Researcher: The surface this minibinder covers is a helix and its neighbouring loops on 2-iminobutanoate/2-iminopropanoate deaminase.

The target sequence is MKFISIEGAKPNPGHYSPAVQKGNLLFISGQLPVNPFTGEGVQGDITEQTNQVLENLSTILEAAGAKKDDVMKVTVFISDIELWGTVNSIYSQYFGEHKPARSVVPTNELHYGFKIELEAIAFIDDVKED

The starting binder is VDAALREVARDGGAFREDVRRAFPPEDREAVDRFLDTVEAAVRGDSVDRAEVVAQYRALPRAFSTPESRQYQSELRRLFFALIRLIRRRQ

Backbone model:
Amino acid sequence: MKFISIEGAKPNPGHYSPAVQKGNLLFISGQLPVNPFTGEGVQGDITEQTNQVLENLSTILEAAGAKKDDVMKVTVFISDIELWGTVNSIYSQYFGEHKPARSVVPTNELHYGFKIELEAIAFIDDVKED
Amino acid sequence: VDAALREVARDGGAFREDVRRAFPPEDREAVDRFLDTVEAAVRGDSVDRAEVVAQYRALPRAFSTPESRQYQSELRRLFFALIRLIRRRQ
């Protein structure tokens, strides 16, 4: 089992890894709109927060040697269902023709008052050895 | 050497001009510094891992358009390619 780390990112204060890989499977922890290299949260609107979350997903994929087309399942947590229209527009543009299995879960409060959190599962066809 | 690093180093500055055009003038120095480091690494110069990280942290983050998201993606690819190159040279 491999615990994915992001080169140059600030240490994670919680008891979790950015992602965990076993064989071809990559399990990606819930991403809040926090820049992993500065530790700063995005306090802007849902557009800014969604873009940061997707950038975090891409960063973890790159660190693991995976691509966005390897993503098989996404779960999106949003603090208000009325945000979904904007989130979906950005999400659809990000994935393009790739359509992972997806759940959208409206919640009340997310950590630190953020509007969105995203987790994913990817399948990596070409597993690299250390 | 990673293909992403070679492509940028050999394109006659095309990528650099594209990124510079997408960012305001005050952010261009950070982009130039990072891309200079990419070119130095491709030439075989020694590049410091901590400096690469600091330069990547300093890059502007623009997500307002599909074009700016593409540039962010390319810069991320270059960053991780640089990190892999440095690891191979250690």

How do they meet?

Modeller: All structures and outcomes here are computed, not measured. The binder mainly uses helices 4 and 5. They face the target loops bearing E7, G8 and F37, and the target helix bearing E55, T59, E62 and A63. Each trial is compared with the baseline, the best design so far.

Researcher: What about R to K at position 87, where the helix 5 arginine forms a salt bridge with target E7?

Modeller: The swap is predicted to be harmless, but brings no gain and is not kept. Lysine makes the same bridge, presumably because it keeps the positive charge.

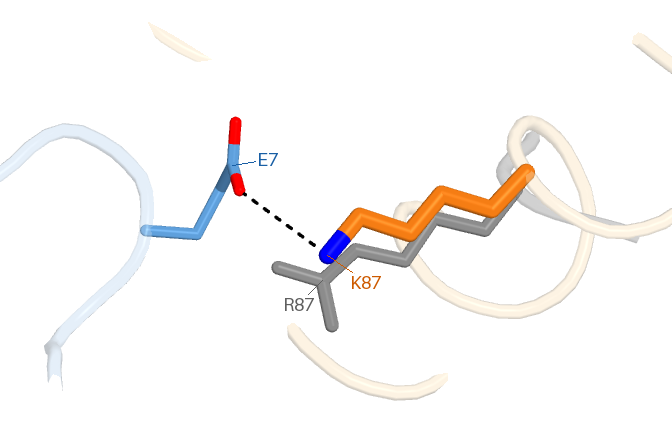
R to K at position 87 beside target E7, with the old side chain gray, the new one orange and target residues blue. Each close-up shows one of several predicted models, with close polar atoms joined by dashes; the discussion ignores those that don't recur across predictions.

Researcher: On helix 4, take V to I at position 53 and R to H at 57. The valine touches target G8, while the arginine rests against target F37 and hydrogen-bonds to the backbone of both.

Modeller: That is a poorer predicted binder. Isoleucine touches target E7 and G8. Histidine contacts target F37 and T38 and keeps the F37 bond, but loses the one to G8, perhaps being too short to span both loops.

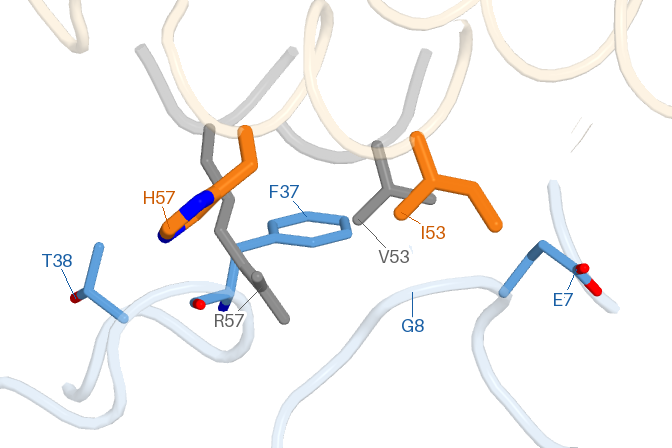
V to I at 53 and R to H at 57, with target E7, G8, F37 and T38.

Researcher: And Y to H at position 56 with F to Y at 80? The old tyrosine, on helix 4, meets target F37; the phenylalanine, on helix 5, covers target T59, E62 and A63.

Modeller: Together they are predicted to diminish binding. Histidine still meets target F37, but the new tyrosine leaves target T59 and bonds to the E7 backbone. Binder R57 loses its hold on target F37, so disturbed neighbours may contribute.

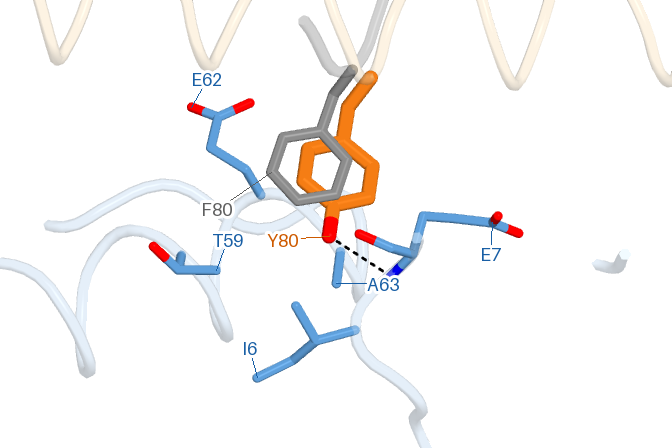
F to Y at 80, with target I6, E7, T59, E62 and A63.

Researcher: What does V to I at position 53 do alone, against target G8?

Modeller: It is predicted to stabilize the complex and joins the baseline. The contact is still target G8, where an extra methyl group may fill space beside the glycine. This suggests histidine was the liability in the earlier pairing with this swap.

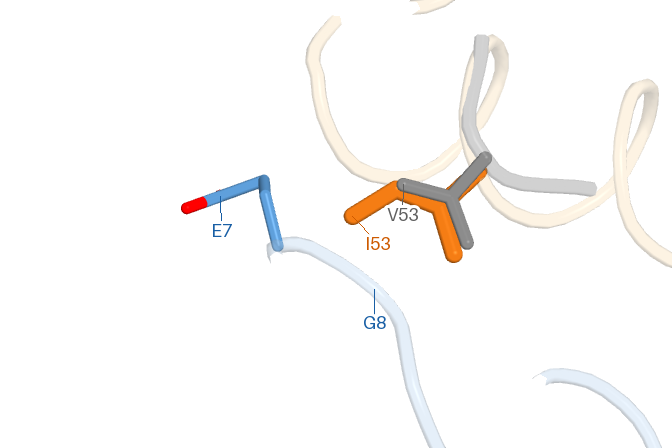
V to I at 53, with target E7 and G8.

Researcher: How about R to H at position 87, at the bridge to target E7?

Modeller: Predicted binding is about unchanged, and the baseline stays. Histidine only grazes target E7, which suggests this bridge is dispensable, perhaps because binder R49 also pairs with that glutamate.

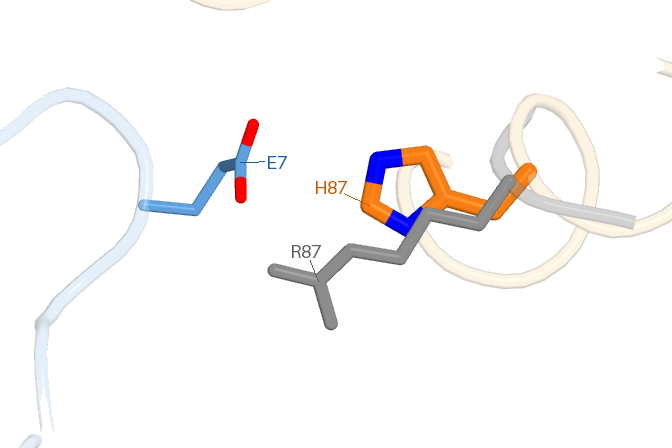
R to H at 87, with target E7.

Researcher: Take F to P at position 63, a binder loop residue lying against target N51 and E55.

Modeller: This swap is predicted to be harmful. Proline makes no lasting target contact, and binder R57 loses its bond to the target F37 backbone. The ring probably supplies useful packing, though proline may also reshape the loop.

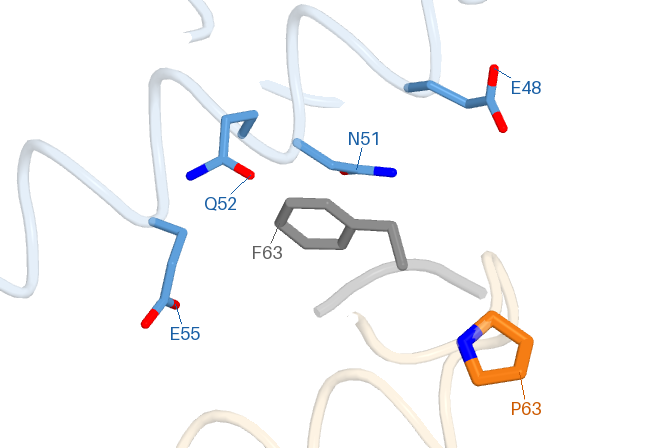
F to P at 63, with target E48, N51, Q52 and E55.

Researcher: What of A to G at position 14, I to V at 53 and F to Y at 79? The alanine, on helix 2, is off the interface, the isoleucine touches target G8, and the phenylalanine, on helix 5, meets target F37.

Modeller: The trio is predicted to be neutral and is not kept. Glycine stays clear of the target, valine keeps its contact, and tyrosine retains target F37 while adding a hydrogen bond to the E7 backbone. That bond may offset the loss of isoleucine.

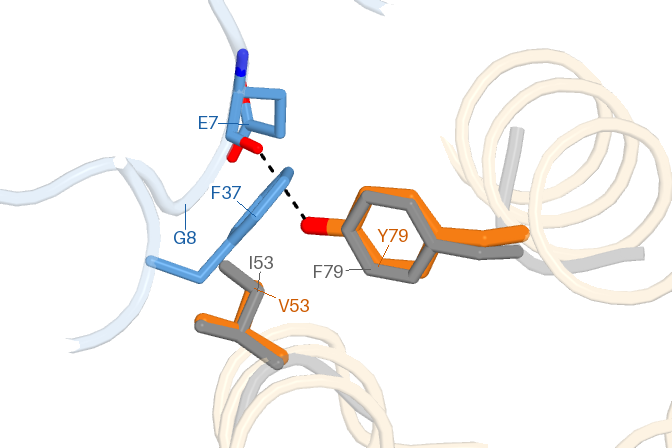
F to Y at 79 and I to V at 53, with target E7, G8 and F37.

Researcher: Consider Y to S at position 56, R to Y at 76 and R to H at 77. Binder Y56 meets target F37. On helix 5, R76 bridges target E55 and E62 and lies over S58 and T59, while R77 brushes target E62.

Modeller: These are predicted to destabilize the complex severely. No reliable placement emerges, so new contacts cannot be read. Removing a ring and the salt bridges together plausibly loosens both sides of the site.

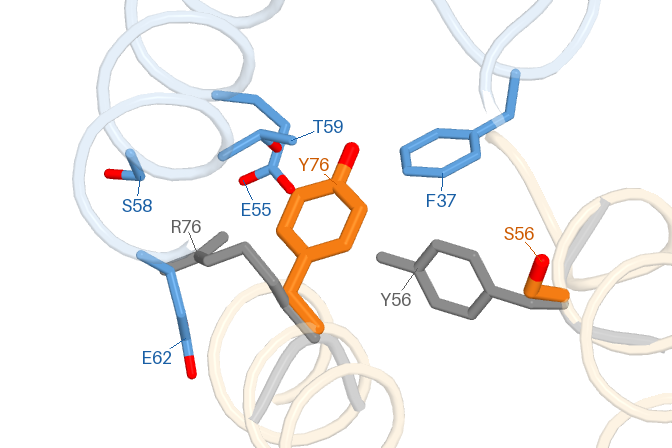
R to Y at 76 and Y to S at 56, overlaid on the earlier pose, with target F37, E55, S58, T59 and E62.

Researcher: What about R to Y at position 57, R to H at 69 and F to E at 80? Binder R57 bonds to the backbone of target G8 and F37, R69 on helix 5 grazes target N51, and F80 covers target T59, E62 and A63.

Modeller: The result is a poorer predicted binder. The pose shifts, with tyrosine against target N35, F37, Q52 and E55, and histidine skimming target K68, Q93 and Y94. The new glutamate sits near target E62, so repulsion may contribute.

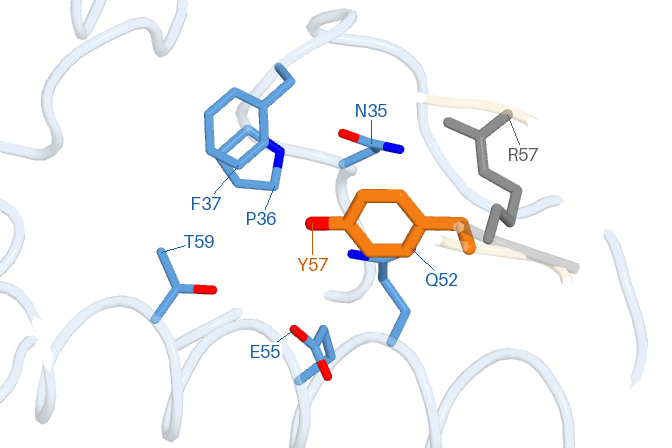
R to Y at 57, with the old binder overlaid on the new pose, near target N35, F37, Q52 and E55.

Researcher: And P to H at position 60 with F to Y at 79? The proline, on helix 4, has no regular partner; the phenylalanine meets target F37.

Modeller: The pair is predicted to boost binding, and both swaps enter the baseline. Histidine hydrogen-bonds to target N35, tyrosine to the target E7 backbone, and both touch target F37. Polar anchors around that ring probably help, though neither swap is isolated.

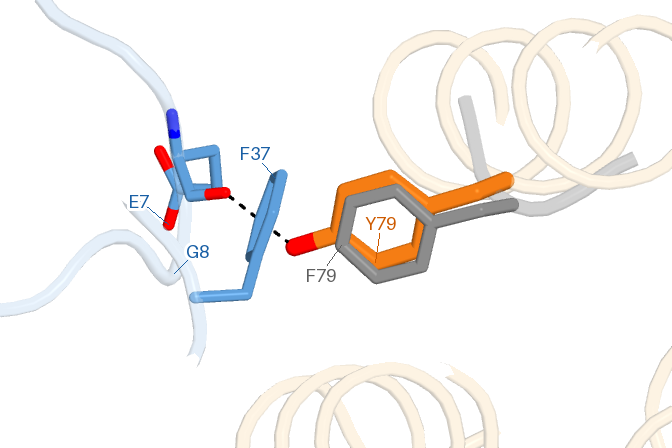
F to Y at 79, with target E7, G8 and F37.

Researcher: Take R to W at position 57 and F to M at 80. The arginine bonds to the target G8 backbone and touches F37, near the like-charged K10; the phenylalanine covers target T59, E62 and A63.

Modeller: They are predicted to diminish binding sharply. The binder has no dependable position. Tryptophan may be too bulky between the loops, and methionine may cover the helix less well than a flat ring.

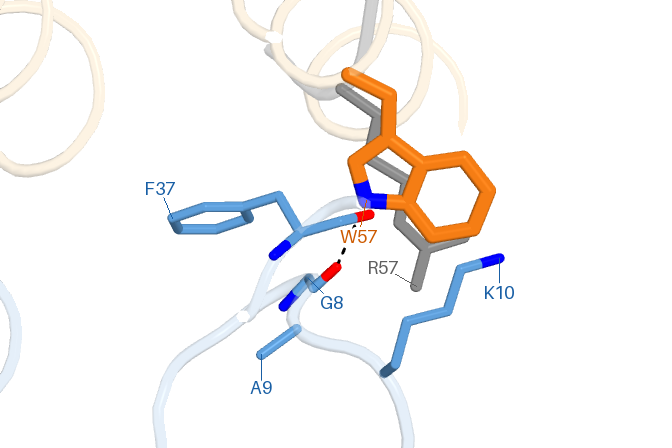
R to W at 57, with target G8, A9, K10 and F37.

Researcher: What of H to N at position 60, S to R at 64 and S to E at 73? The histidine contacts target N35 and F37. Neither serine, in the loop and helix 5 respectively, has a steady partner.

Modeller: This set is predicted to be helpful, and all three are carried forward. Asparagine keeps the hydrogen bond to target N35 and nestles against N35 and F37. Binder R57 gains a bond to the target A9 backbone, and binder R61 reaches target T38. The smaller amide may fit better, but the other swaps could act indirectly despite staying out of contact.

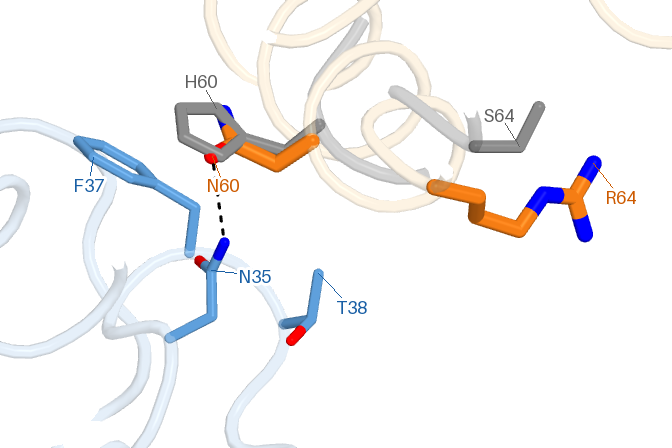
H to N at 60 and S to R at 64, with target N35, F37 and T38.

Researcher: Consider Y to Q at position 79, F to V at 80 and R to K at 87. The tyrosine links target E7 and F37, the phenylalanine covers the target helix, and the arginine bridges target E7.

Modeller: That is a far poorer predicted binder. It sits differently, with valine on target F37, glutamine brushing target N35 and F37, and lysine brushing target E7 and G8. Losing adjacent rings probably removes the shape that seats helix 5.

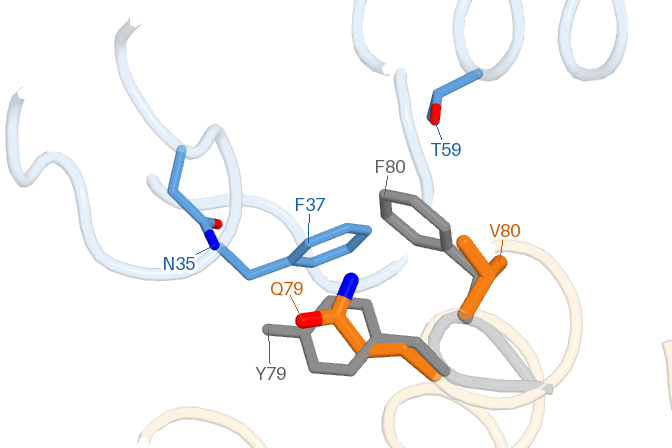
F to V at 80 and Y to Q at 79, with the old binder overlaid on the new pose, near target N35, F37 and T59.

Researcher: And I to V at position 53, Y to L at 79 and R to K at 87? The old residues meet target G8, target E7 and F37, and target E7, respectively.

Modeller: The combination is predicted to be very harmful. Valine and lysine keep their contacts, while leucine touches target F37 without the E7 backbone bond. Binder R84 also loses a salt bridge to target E62. The missing tyrosine and smaller residue at 53 may compound each other.

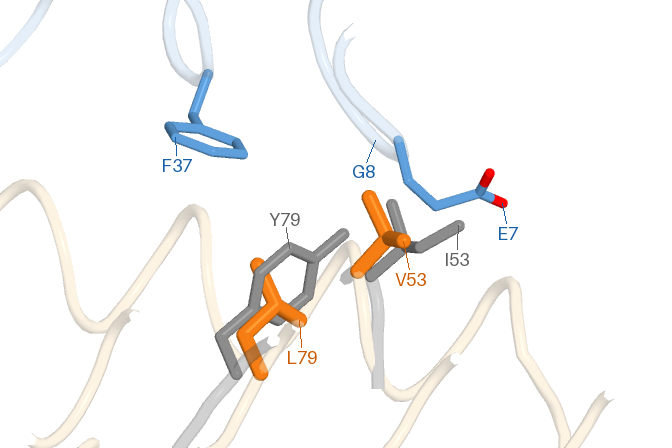
Y to L at 79 and I to V at 53, with target E7, G8 and F37.

Researcher: What about Y to F at position 56, against target F37?

Modeller: It is predicted to destabilize the complex. The ring still meets target F37, and binder R69 even gains a salt bridge to target E48. The contacts do not explain the loss.

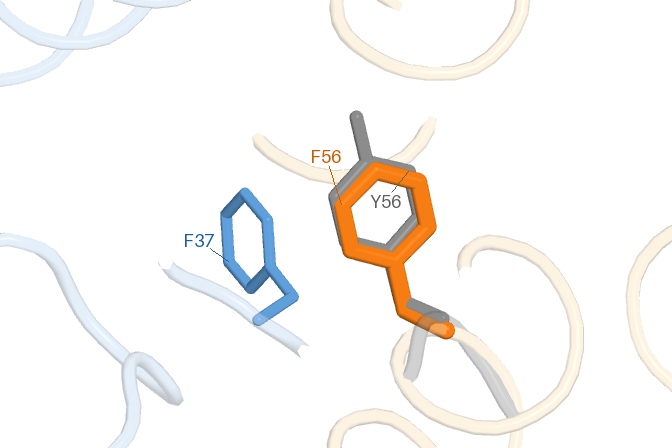
Y to F at 56, with target F37.

Researcher: Take Y to W at position 79 and F to W at 80, where the old rings meet target E7 and F37, and target T59, E62 and A63.

Modeller: These swaps are predicted to diminish binding greatly. Binder W79 keeps target F37 but loses the backbone bond. Binder W80 trades target T59 for E7 and hydrogen-bonds to target E62, which loses its bridge to binder R84. The larger rings may crowd the site.

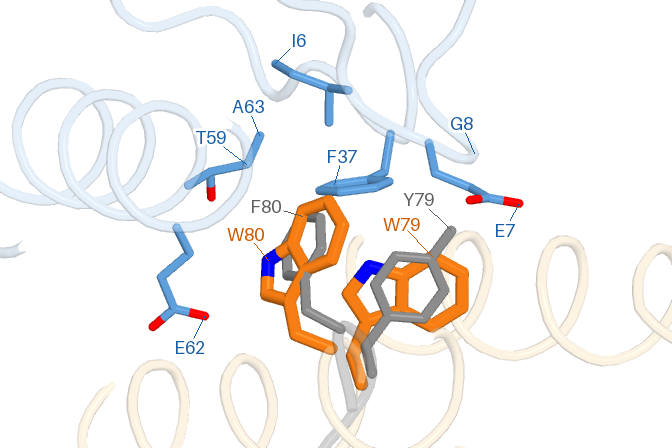
Y to W at 79 and F to W at 80, with target E7, F37, T59, E62 and A63.

Researcher: How does Y to V at position 56 fare, at the contact with target F37?

Modeller: Valine gives a poorer predicted binder. It still touches target F37, as phenylalanine does, so contact alone seems insufficient to replace tyrosine.

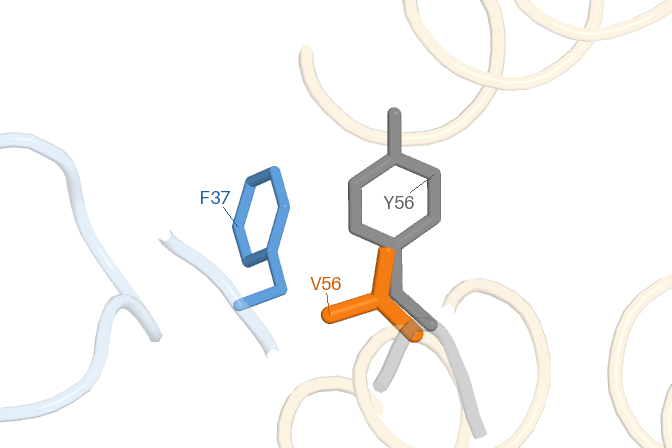
Y to V at 56, with target F37.

Researcher: And F to P at position 80, over target T59, E62 and A63?

Modeller: The swap is predicted to destabilize the complex strongly. Proline only skims target E62, binder R57 loses its bond to target A9, and binder R84 loses its bridge. Proline likely both leaves a gap and distorts helix 5.

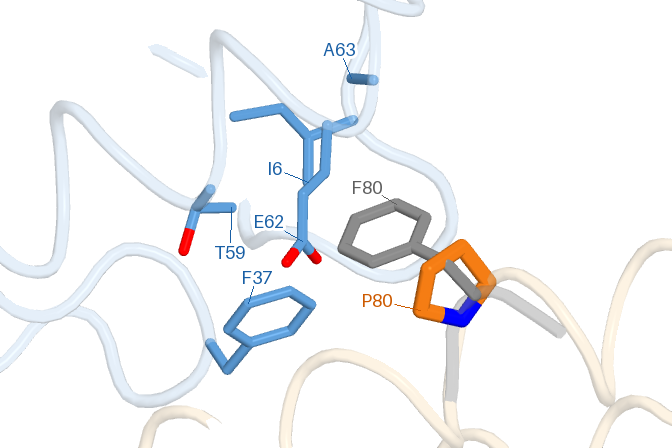
F to P at 80, with target I6, F37, T59, E62 and A63.

Researcher: Which design comes out best?

Modeller: The baseline carrying I53, N60, R64, E73 and Y79, a far better predicted binder than the start.

Its sequence is VDAALREVARDGGAFREDVRRAFPPEDREAVDRFLDTVEAAVRGDSVDRAEVIAQYRALNRAFRTPESRQYQEELRRLYFALIRLIRRRQ

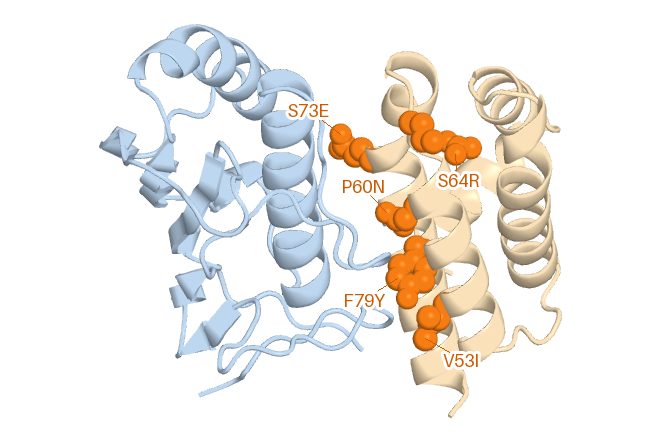
The final complex, with the target pale blue, the binder pale orange and side chains that differ from the start as orange spheres.

Researcher: What does this target want from a binder?

Modeller: The predictions favor surrounding target F37 with binder Y56, R57, N60 and Y79. The last three also offer hydrogen bonds to the target loops: arginine to the G8 and A9 backbone, asparagine to N35, and tyrosine to the E7 backbone. Support for those three comes from combined swaps, whereas single swaps support tyrosine at 56, isoleucine over valine at 53, and phenylalanine over proline at 63 and 80.

Along the target helix, the favored design places the nonpolar ring of binder F80 over target T59, E62 and A63, with binder R76 and R84 answering the negative charges of target E55 and E62. Binder position 87 tolerates lysine or histidine. The predictions argue against proline at 63 or 80, and against combinations that replace R57 or R76, bring an acid close to target E62, or trade the rings at 79 and 80 for small side chains or tryptophans.